Target, 8-oxo-dGTP diphosphatase from Planctomycetota (possibly one domain of it): MDGETNSRSIRIALEKPSLMCFQSKKEMPAKPTSFGVVAIIRQGDLFLAIRRGESLRAGGMVCFPGGHVEAGEQDSTAVVRECHEELSIDVVPLNEVWKSVTAWGTALSWWTVEPLQPCYPVAHPIEVQEFFWLSLDDMIAHPDLLPGNQVFLEHVKSGGIQL

Starting binder, a three-helix minibinder: PSEAARREAERRVLELIRRFERIAERVGEQFSAGDVPDATQDALVRVRQEAKREYERLSRTGESELARRGAKYVAEEARQMEAELSQV

Predicted structure:
Amino acid sequence: MDGETNSRSIRIALEKPSLMCFQSKKEMPAKPTSFGVVAIIRQGDLFLAIRRGESLRAGGMVCFPGGHVEAGEQDSTAVVRECHEELSIDVVPLNEVWKSVTAWGTALSWWTVEPLQPCYPVAHPIEVQEFFWLSLDDMIAHPDLLPGNQVFLEHVKSGGIQL
Amino acid sequence: PSEAARREAERRVLELIRRFERIAERVGEQFSAGDVPDATQDALVRVRQEAKREYERLSRTGESELARRGAKYVAEEARQMEAELSQV
């Protein structure tokens, strides 16, 4: 196989449309197959966001802390556990403020939580690359924000979700 | 950078592109069937990481600009696909 053929094949691949055209034809699952929680942590007007560990699915993307609900675990317990595991912070769960279902059937429960003071997060060395304190507008505009998190924040900004 | 180094870089990156395309096709089929298994999602993570490492290497060595762009393409497309599949 000669080098001109490989060069041409690479150029052809680079000119193809993006492969990220799922949403126009997807059907929502009838019933959730798994459960997850999302932790909404604020200090003043700033939200605590994380950059996902590189080796994880969607590694390098930005989102709120959170994860799967374990078997037999309540959502409020899961959100506390995930904050501790990912950021070494202790929180008190306050309110479930939103529910959503991902395209793949994960039901998400979105919780406001109150961090115990002093709040000094320490990123888990594998699960969290870094963390940020971001205003609503800076988080919505972040180029690496996961799409479901953007939808949530737009609802907060419009007044559809009260924090 | 030699002509041989350029050709080898482009061969490696074309292999990454083909592997990503096979994985992406499988994701599309499995998505239409209502479930993308863990094995497929893990293969996607692996090809993204390999593409990112190759992009970084080619950015240092300058062996082929076309290969560098190809590696970047795979890394970025795989990451976006993972984001769509993840939703958290």
């Amino acid at each position: 196989m000669d080098g001109e053929t490989n060069s041409r094949s690479i150029r052809i691949a680079l000119e193809k449309p993006s492969l990220m055209c799922f949403q126009s034809k997807k059907e929502m699952p009838a019933k959730p197959t798994s459960f997850g929680v999302v932790a909404i942590i604020r200090q003043g007007d700033l939200f605590l966001a994380i950059r996902r560990g590189e080796s994880l699915r969607a590694g390098g993307m930005v989102c709120f802390p959170g994860g799967h609900v374990e078997a037999g675990e309540q959502d409020s317990t899961a959100v506390v556990r995930e904050c501790h595991e990912e950021l070494s912070i202790d929180v008190v769960p306050l309110n479930e403020v939103w529910k959503s279902v991902t395209a793949w059937g994960t039901a998400l429960s979105w919780w406001t939580v109150e961090p115990l003071q002093p709040c000094y997060p320490v990123a888990h060395p594998i699960e969290v690359q870094e963390f940020f304190w971001l205003s609503l507008d800076d988080m919505i505009a972040h180029p690496d924000l996961l799409p479901g998190n953007q939808v949530f924040l737009e609802h907060v900004k419009s007044g559809g979700i009260q924090l | 950078p030699s002509e041989a180094a350029r050709r080898e870089a482009e061969r490696r990156v074309l292999e990454l592109i083909r592997r990503f395309e096979r994985i992406a096709e499988r994701v599309g089929e499995q998505f239409s069937a209502g479930d993308v298994p863990d094995a497929t999602q893990d293969a996607l993570v692996r090809v993204r990481q390999e593409a990112k490492r190759e992009y970084e290497r080619l950015s240092r060595t300058g062996e082929s600009e076309l290969a560098r762009r190809g590696a970047k393409y795979v890394a970025e497309e795989a990451r976006q696909m993972e984001a769509e599949l993840s939703q958290v």

Everything below about structures, contacts and binding is computer modelling; none of it has been measured.

### Asp42Glu with Leu66Ile

For binding to the target, Asp42Glu plus Leu66Ile is predicted to be detrimental, so the starting design stayed the working design. Asp42, on the binder's helix 2, formed a salt bridge with the target's Arg57. Glu42 kept the charge but only grazed that arginine, perhaps because its longer side chain places the acid differently. On helix 3, Ile66 touched the same target residues as Leu66 had: Ser7, Ile10 and Arg11. Elsewhere, the binder's Glu10 lost its hydrogen bond to Ser7.

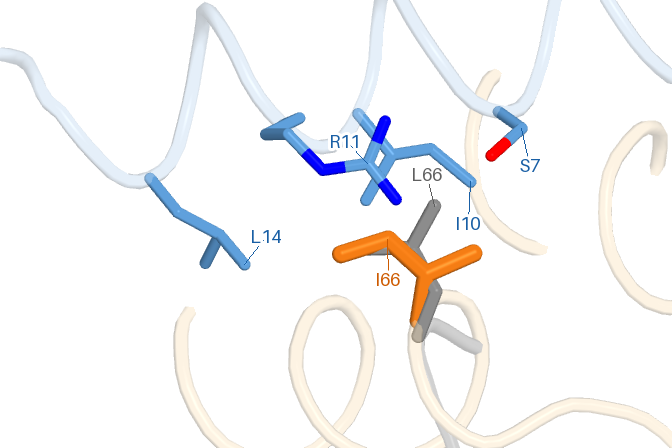
Leu66Ile in close-up, with the old side chain in gray, the new one in orange and the target's Ser7, Ile10, Arg11 and Leu14 in blue. Dashes in these pictures mark polar contacts in a single prediction; a bond that most other predictions lack is treated as absent in the text.

### Glu84His with Gln87Glu

If Glu84His and Gln87Glu are tested together, they should come out ahead of the working design, by a plain margin in the predictions. Glu84, late in helix 3, touched the target's Met20 and made a backbone hydrogen bond to Trp104. His84 lost that bond but lay against both Met20 and Phe22, where an aromatic ring plausibly suits the greasy surroundings better than an acid. Glu87, in the C-terminal tail, made only light contacts around Thr102, so its share is unclear. Both mutations were carried forward.

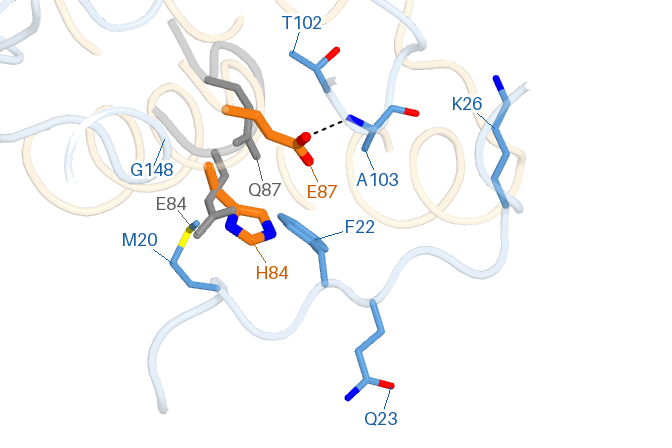
Glu84His and Gln87Glu in close-up, near the target's Met20, Phe22, Thr102 and Ala103.

### Glu10Gly with Glu21Gln

Let's talk about Glu10Gly with Glu21Gln: the pair is predicted to hurt binding to the target, and it was dropped. Both positions are on helix 1. Glu10 had a hydrogen bond to the target's Ser7 and a contact with Ile10; Gly10, with no side chain to offer, merely brushed Asn6 and Ile10. Glu21 had a salt bridge with the target's Lys16, which the uncharged Gln21 could not replace. Either loss could explain the drop, and the two weren't tested apart.

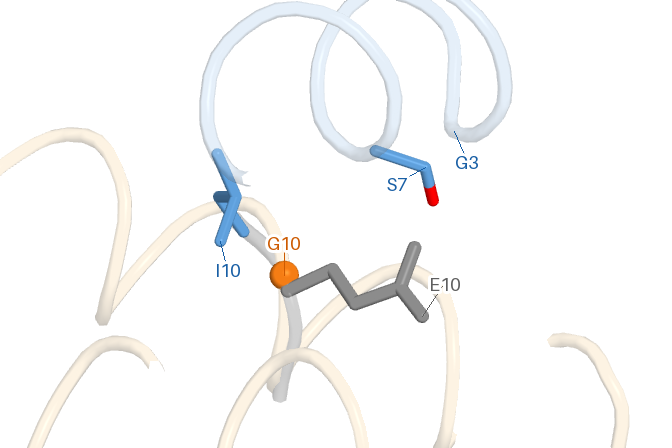
Glu10Gly in close-up, near the target's Gly3, Ser7 and Ile10.

### Leu66Phe with Glu82Ser

What happens to binding with Leu66Phe and Glu82Ser is that it goes down, and by a large margin in the predictions. The working design was kept. Leu66 had sat against the target's Ser7, Ile10 and Arg11, while Glu82, further along helix 3, touched Ala58 and hydrogen-bonded to its backbone. With both changed, the model could no longer place the binder reliably, so there are no new contacts to interpret. Losing the acid at 82 is a plausible contributor, but nothing here separates it from the larger ring at 66.

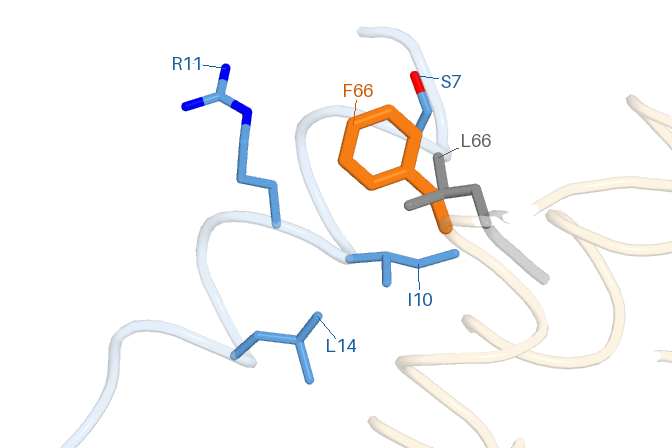
Leu66Phe in close-up, near the target's Ser7, Ile10, Arg11 and Leu14.

### Arg6Met with Glu10Val

Binding outlook for Arg6Met with Glu10Val: likely negative, according to the predictions, and neither mutation was kept. Arg6, near the start of helix 1, was only skimming the target's Ser7 in the working design, and Met6 found nothing lasting to touch. Val10 rested on Asn6 and Ile10 but gave up Glu10's hydrogen bond to Ser7. A plausible reading is that extra greasy contact doesn't make up for a lost polar one here.

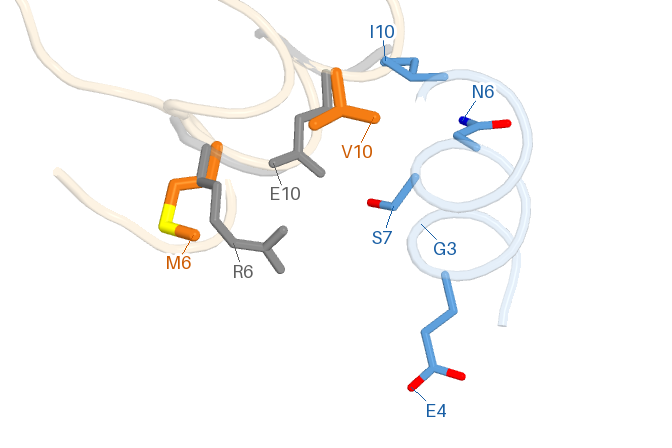
Arg6Met and Glu10Val in close-up, near the target's Gly3, Asn6, Ser7 and Ile10.

### Phe20Tyr with Gly70Ser

If you make Phe20Tyr and Gly70Ser in this binder, binding to the target is predicted to go down, so the working design didn't change. Phe20, on helix 1, rested against the target's Leu19, and Tyr20 lost that contact. The added hydroxyl may sit poorly beside a greasy leucine. On helix 3, residue 70 skimmed Ile10 and Leu14 both before and after. Nearby, the binder's Ile17 let go of Ala13 and its Arg69 let go of Leu14.

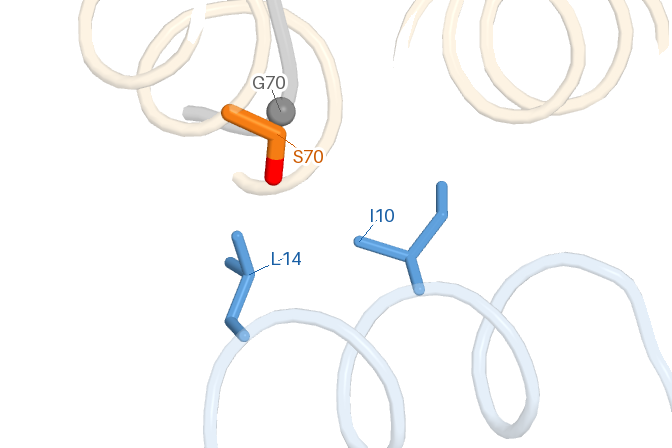
Gly70Ser in close-up, near the target's Ile10 and Leu14.

### Leu66Pro with Glu82Arg

For binding to the target, Leu66Pro with Glu82Arg is predicted to be strongly detrimental, and it was discarded. Both residues sit on helix 3, Leu66 facing the target's Ser7, Ile10 and Arg11, and Glu82 hydrogen-bonding to the backbone of Ala58. The model gave no trustworthy placement for the changed binder. Proline tends to break helices, which may be part of the problem, but this variant also replaced Glu82's acid with a positive charge.

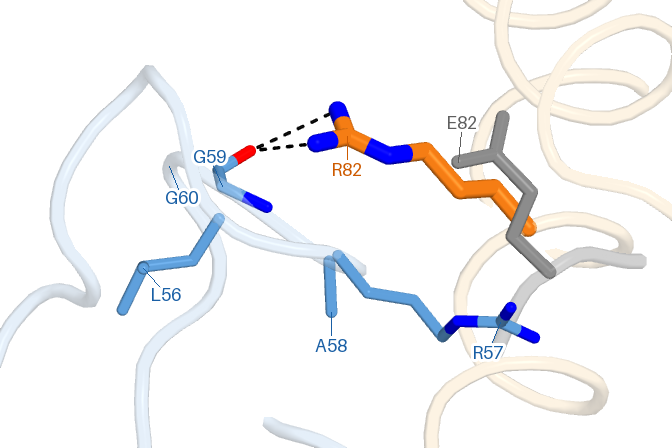
Glu82Arg in close-up, near the target's Arg57, Ala58, Gly59 and Gly60.

### Glu10His with Glu82Lys

If Glu10His and Glu82Lys are tested together, they should come out far behind the working design, going by the predictions. It was left as it was. Glu10 supplied the hydrogen bond to the target's Ser7, and Glu82 the one to the backbone of Ala58. This variant removed both acids at once, and the binder again lost any dependable modelled position. That fits a need for those acids, though it can't say which mattered more.

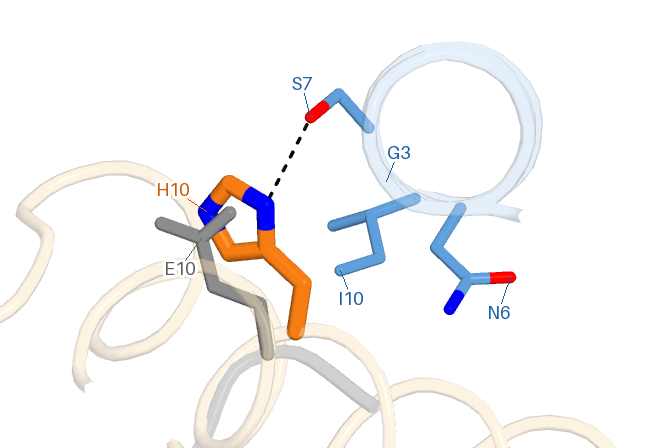
Glu10His in close-up, near the target's Gly3, Asn6, Ser7 and Ile10.

### Arg79Lys with Ser86Val

Let's talk about Arg79Lys with Ser86Val: together they are predicted to help binding to the target by a large margin. Arg79, on helix 3, paired with the target's Asp144 but sat close to Arg51, a like charge. Lys79 kept the salt bridge, lost that clash and added a contact with Gly60. In the tail, Val86 settled against Ala58 and Leu146, which Ser86 had only skimmed. Less repulsion and more greasy contact probably both contributed. Glu87 also gained a hydrogen bond to the target's Thr102. The working design now carried Lys79, His84, Val86 and Glu87.

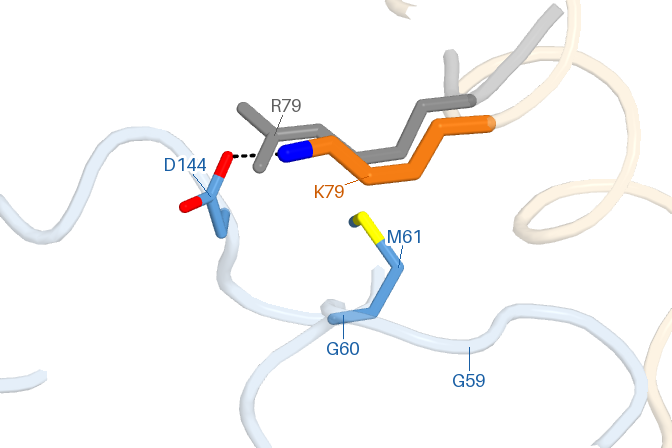
Arg79Lys in close-up, near the target's Gly59, Gly60, Met61 and Asp144.

### Gly28Arg with Ser32Ala

What happens to binding with Gly28Arg and Ser32Ala is that it stays put, as far as the predictions can tell, and the mutations weren't carried forward. Neither residue, both late in helix 1, had a lasting contact with the target beforehand. Arg28 gained a hydrogen bond to the backbone of the target's Leu19 and lay against Phe22, while Ala32 still touched nothing. The contacts don't explain why Arg28's new ones brought no gain.

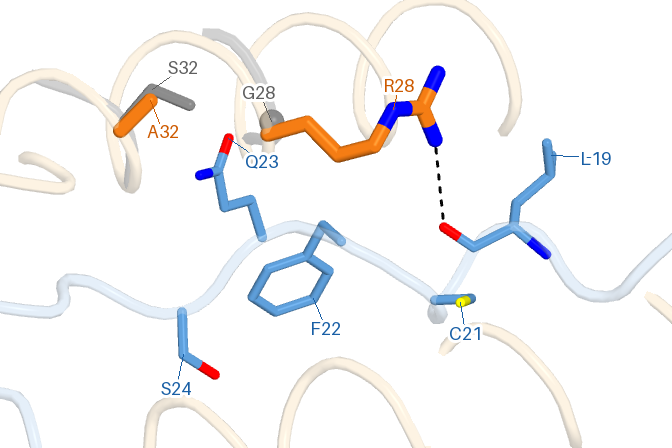
Gly28Arg and Ser32Ala in close-up, near the target's Leu19, Phe22, Gln23 and Ser24.

### Ile17Trp with Arg48His

Binding outlook for Ile17Trp with Arg48His: likely very negative in the predictions, and the working design stood. On helix 1, Ile17 touched the target's Ile10 and Ala13, and the bulkier Trp17 kept only Ala13. On helix 2, Arg48 had a salt bridge with Glu54 and hydrogen bonds to the backbone of Glu54 and Leu56; His48 merely grazed Gly59. The shorter, less strongly charged histidine probably can't do arginine's job, but the tryptophan may share the blame.

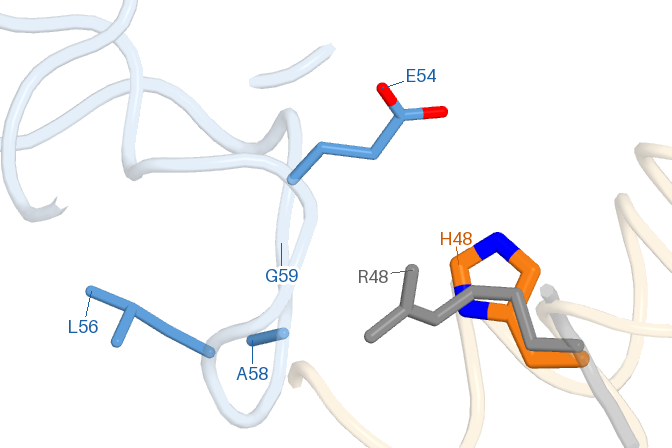
Arg48His in close-up, near the target's Glu54, Leu56, Ala58 and Gly59.

### Arg7Glu with Arg69Gln

If you make Arg7Glu and Arg69Gln in this binder, binding to the target is predicted to stay about where it was, so neither was adopted. Arg7, on helix 1, leaned on the target's Gly3, and Glu7 did the same despite the reversed charge. Glycine has no side-chain charge to answer either one. Gln69, on helix 3, loosened the contact Arg69 had with Leu14, with no visible cost overall.

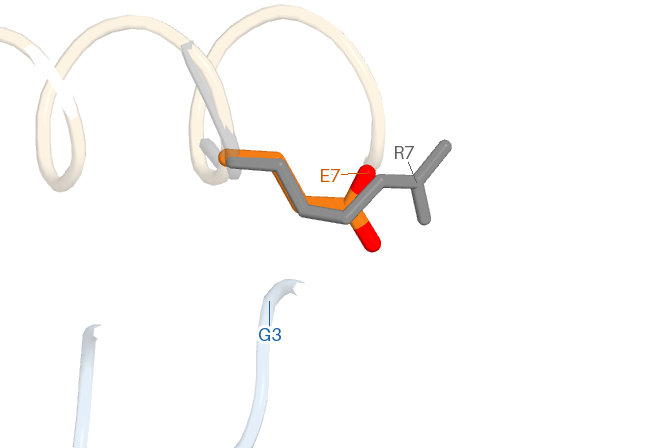
Arg7Glu in close-up, near the target's Gly3.

### Arg18Glu with Val86Asn

For binding to the target, Arg18Glu with Val86Asn is predicted to be strongly detrimental, and the working design was retained. Arg18, on helix 1, had only skimmed the target's Ser9, and Glu18 had no lasting contact. Val86 had rested on Ala58 and Leu146, where the polar Asn86 made only passing contact, probably a poorer match for a greasy spot. Glu87 also lost its hydrogen bond to Thr102, and Gln41 its bond to Arg57. The two mutations weren't separated.

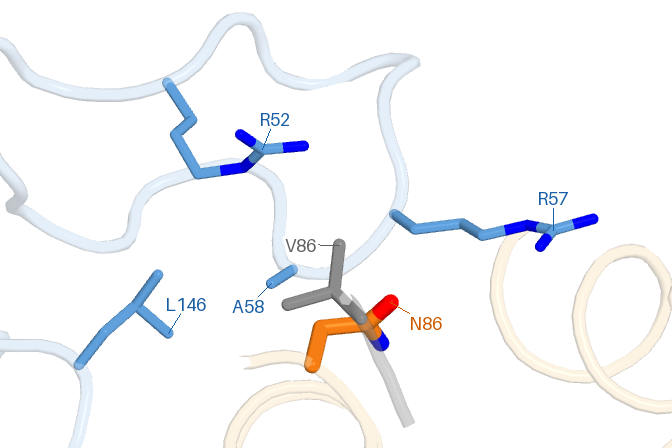
Val86Asn in close-up, near the target's Arg52, Arg57, Ala58 and Leu146.

### Asp42Asn with Leu85Met

If Asp42Asn and Leu85Met are tested together, they should come out level with the working design, which the predictions left in place. Asn42 swapped Asp42's salt bridge with the target's Arg57 for a hydrogen bond to the same residue. Keeping a polar partner there may be why little was lost. At the end of helix 3, Met85 held on to the backbone hydrogen bond to Trp104, and its side chain touched that residue too.

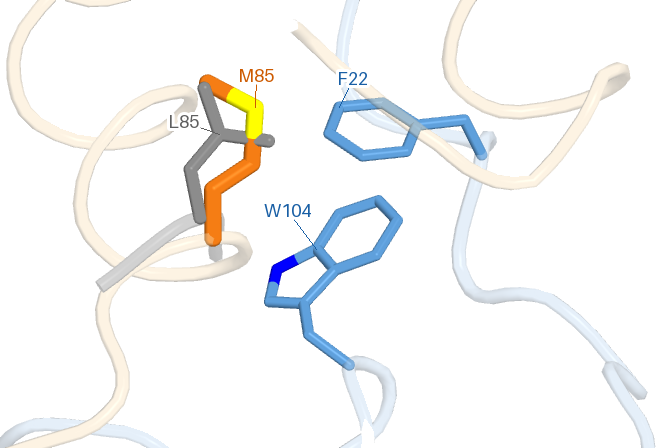
Leu85Met in close-up, near the target's Phe22 and Trp104.

### Asp35Phe with Glu82Pro

Let's talk about Asp35Phe with Glu82Pro: the pair is predicted to hurt binding to the target badly, and it was rejected. Asp35, in the loop between helices 1 and 2, had only grazed the target's Trp104. Glu82 was again the residue hydrogen-bonded to the backbone of Ala58. The model lost its grip on where the binder sits. Proline removes that acid and is also a poor fit inside a helix, so residue 82 is the likelier culprit, though not a proven one.

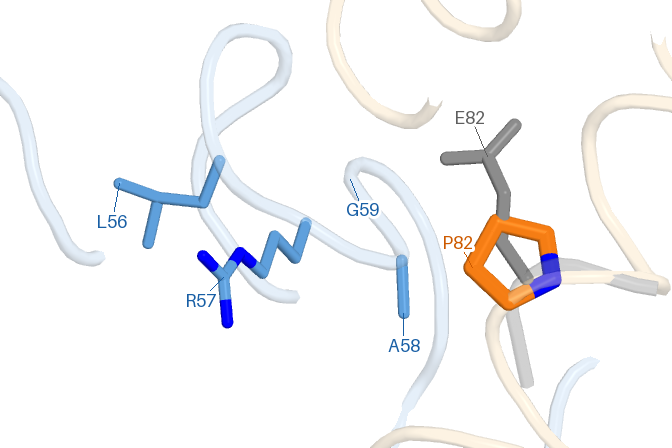
Glu82Pro in close-up, near the target's Leu56, Arg57, Ala58 and Gly59.

### Glu21Trp with Met81Ile

What happens to binding with Glu21Trp and Met81Ile is that it goes down in the predictions, so neither went forward. On helix 1, Trp21 touched the target's Ala13 and Lys16 but lost Glu21's salt bridge with that lysine. On helix 3, Met81 had reached Leu19, Met20 and Phe22, and the shorter Ile81 kept only Phe22. Lost charge pairing and lost reach are both reasonable explanations.

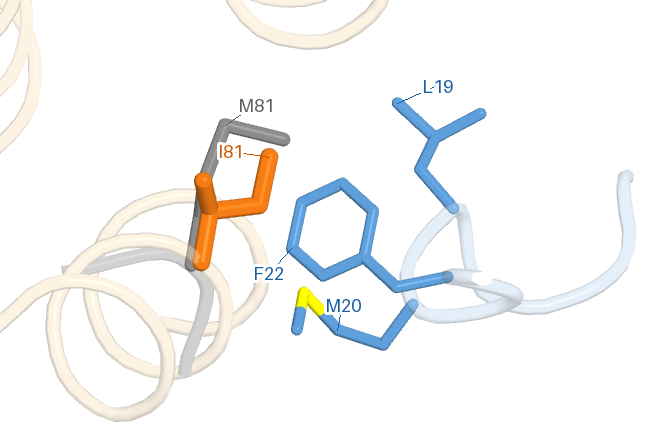
Met81Ile in close-up, near the target's Leu19, Met20 and Phe22.

### Val27Ile with Lys79Arg

Binding outlook for Val27Ile with Lys79Arg: likely negative in the predictions, and the working design held. Ile27, on helix 1, touched the target's Phe22 just as Val27 had. Arg79 kept the salt bridge with Asp144 but returned to sitting near the like-charged Arg51 and lost Gly60. That repulsion is a plausible reason for the drop, and it fits the earlier swap in the other direction.

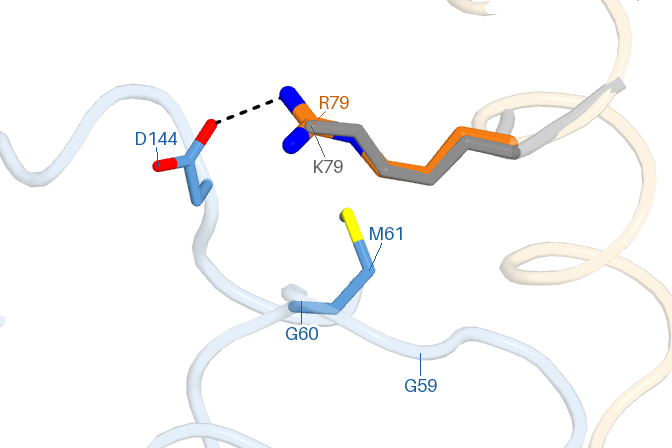
Lys79Arg in close-up, near the target's Gly59, Gly60, Met61 and Asp144.

### Gln49Leu with Leu66His

If you make Gln49Leu and Leu66His in this binder, binding to the target is predicted to go up by a plain margin, and both were carried forward. On helix 2, Leu49 settled against the target's Glu54, which Gln49 had only skimmed. On helix 3, His66 kept Ser7 and Arg11 but gave up Ile10. Arg48 lost its salt bridge with Glu54, and Arg6 its hydrogen bond to Ser7. The contacts don't really explain the gain, and the two mutations can't be credited separately.

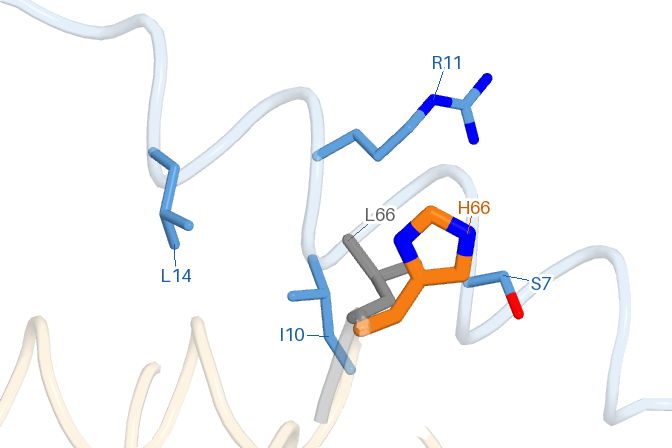
Leu66His in close-up, near the target's Ser7, Ile10, Arg11 and Leu14.

That last variant is the best design overall, predicted to bind far better than the start. It carries Leu49, His66, Lys79, His84, Val86 and Glu87: PSEAARREAERRVLELIRRFERIAERVGEQFSAGDVPDATQDALVRVRLEAKREYERLSRTGESEHARRGAKYVAEEAKQMEAHLVEV

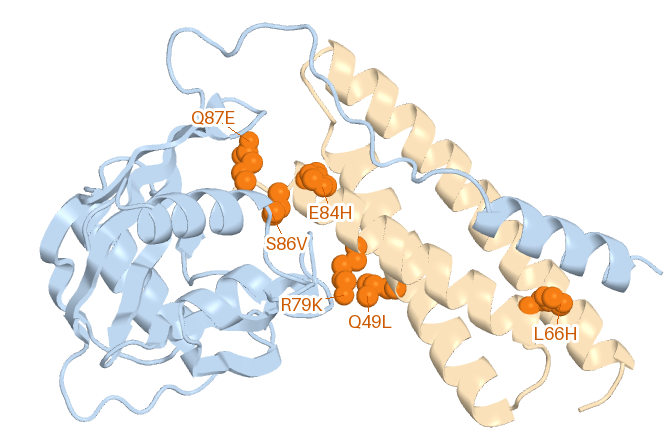
The whole final complex, with the target in pale blue, the binder in pale orange and the side chains that differ from the start as orange spheres.

### What this target wants from a binder

The predictions favor acids on helix 1 facing the target's Ser7 and Lys16. Every replacement tried at Glu10 or Glu21 came out behind, though always alongside another mutation. Glu82 looks even less negotiable: all four variants that changed it lost a reliable modelled position, again with a partner each time.

On helix 2, they favor a short polar side chain at 42 for the target's Arg57, with Asp and Asn about equal and Glu doubtful. Arg48 seems worth keeping for its bonds to the backbone of Glu54 and Leu56.

Late in helix 3, Lys79 looks better than Arg79, since it pairs with Asp144 without crowding Arg51. Met81 suits the greasy patch of Leu19, Met20 and Phe22, and His84 seems at home beside it. In the tail, a greasy Val86 against Ala58 and Leu146 looks better than a polar residue, and Glu87 goes well with Thr102 and Thr106.

Position 66 is the puzzle: His came with a gain, while Ile, Phe and Pro came with losses, so it's no simple greasy spot. Positions 7, 28, 32, 69 and 85 tolerated the changes tried. The things to avoid are losing the acids at 10, 21 and 82, putting proline inside helix 3, and placing positive charge close to Arg51.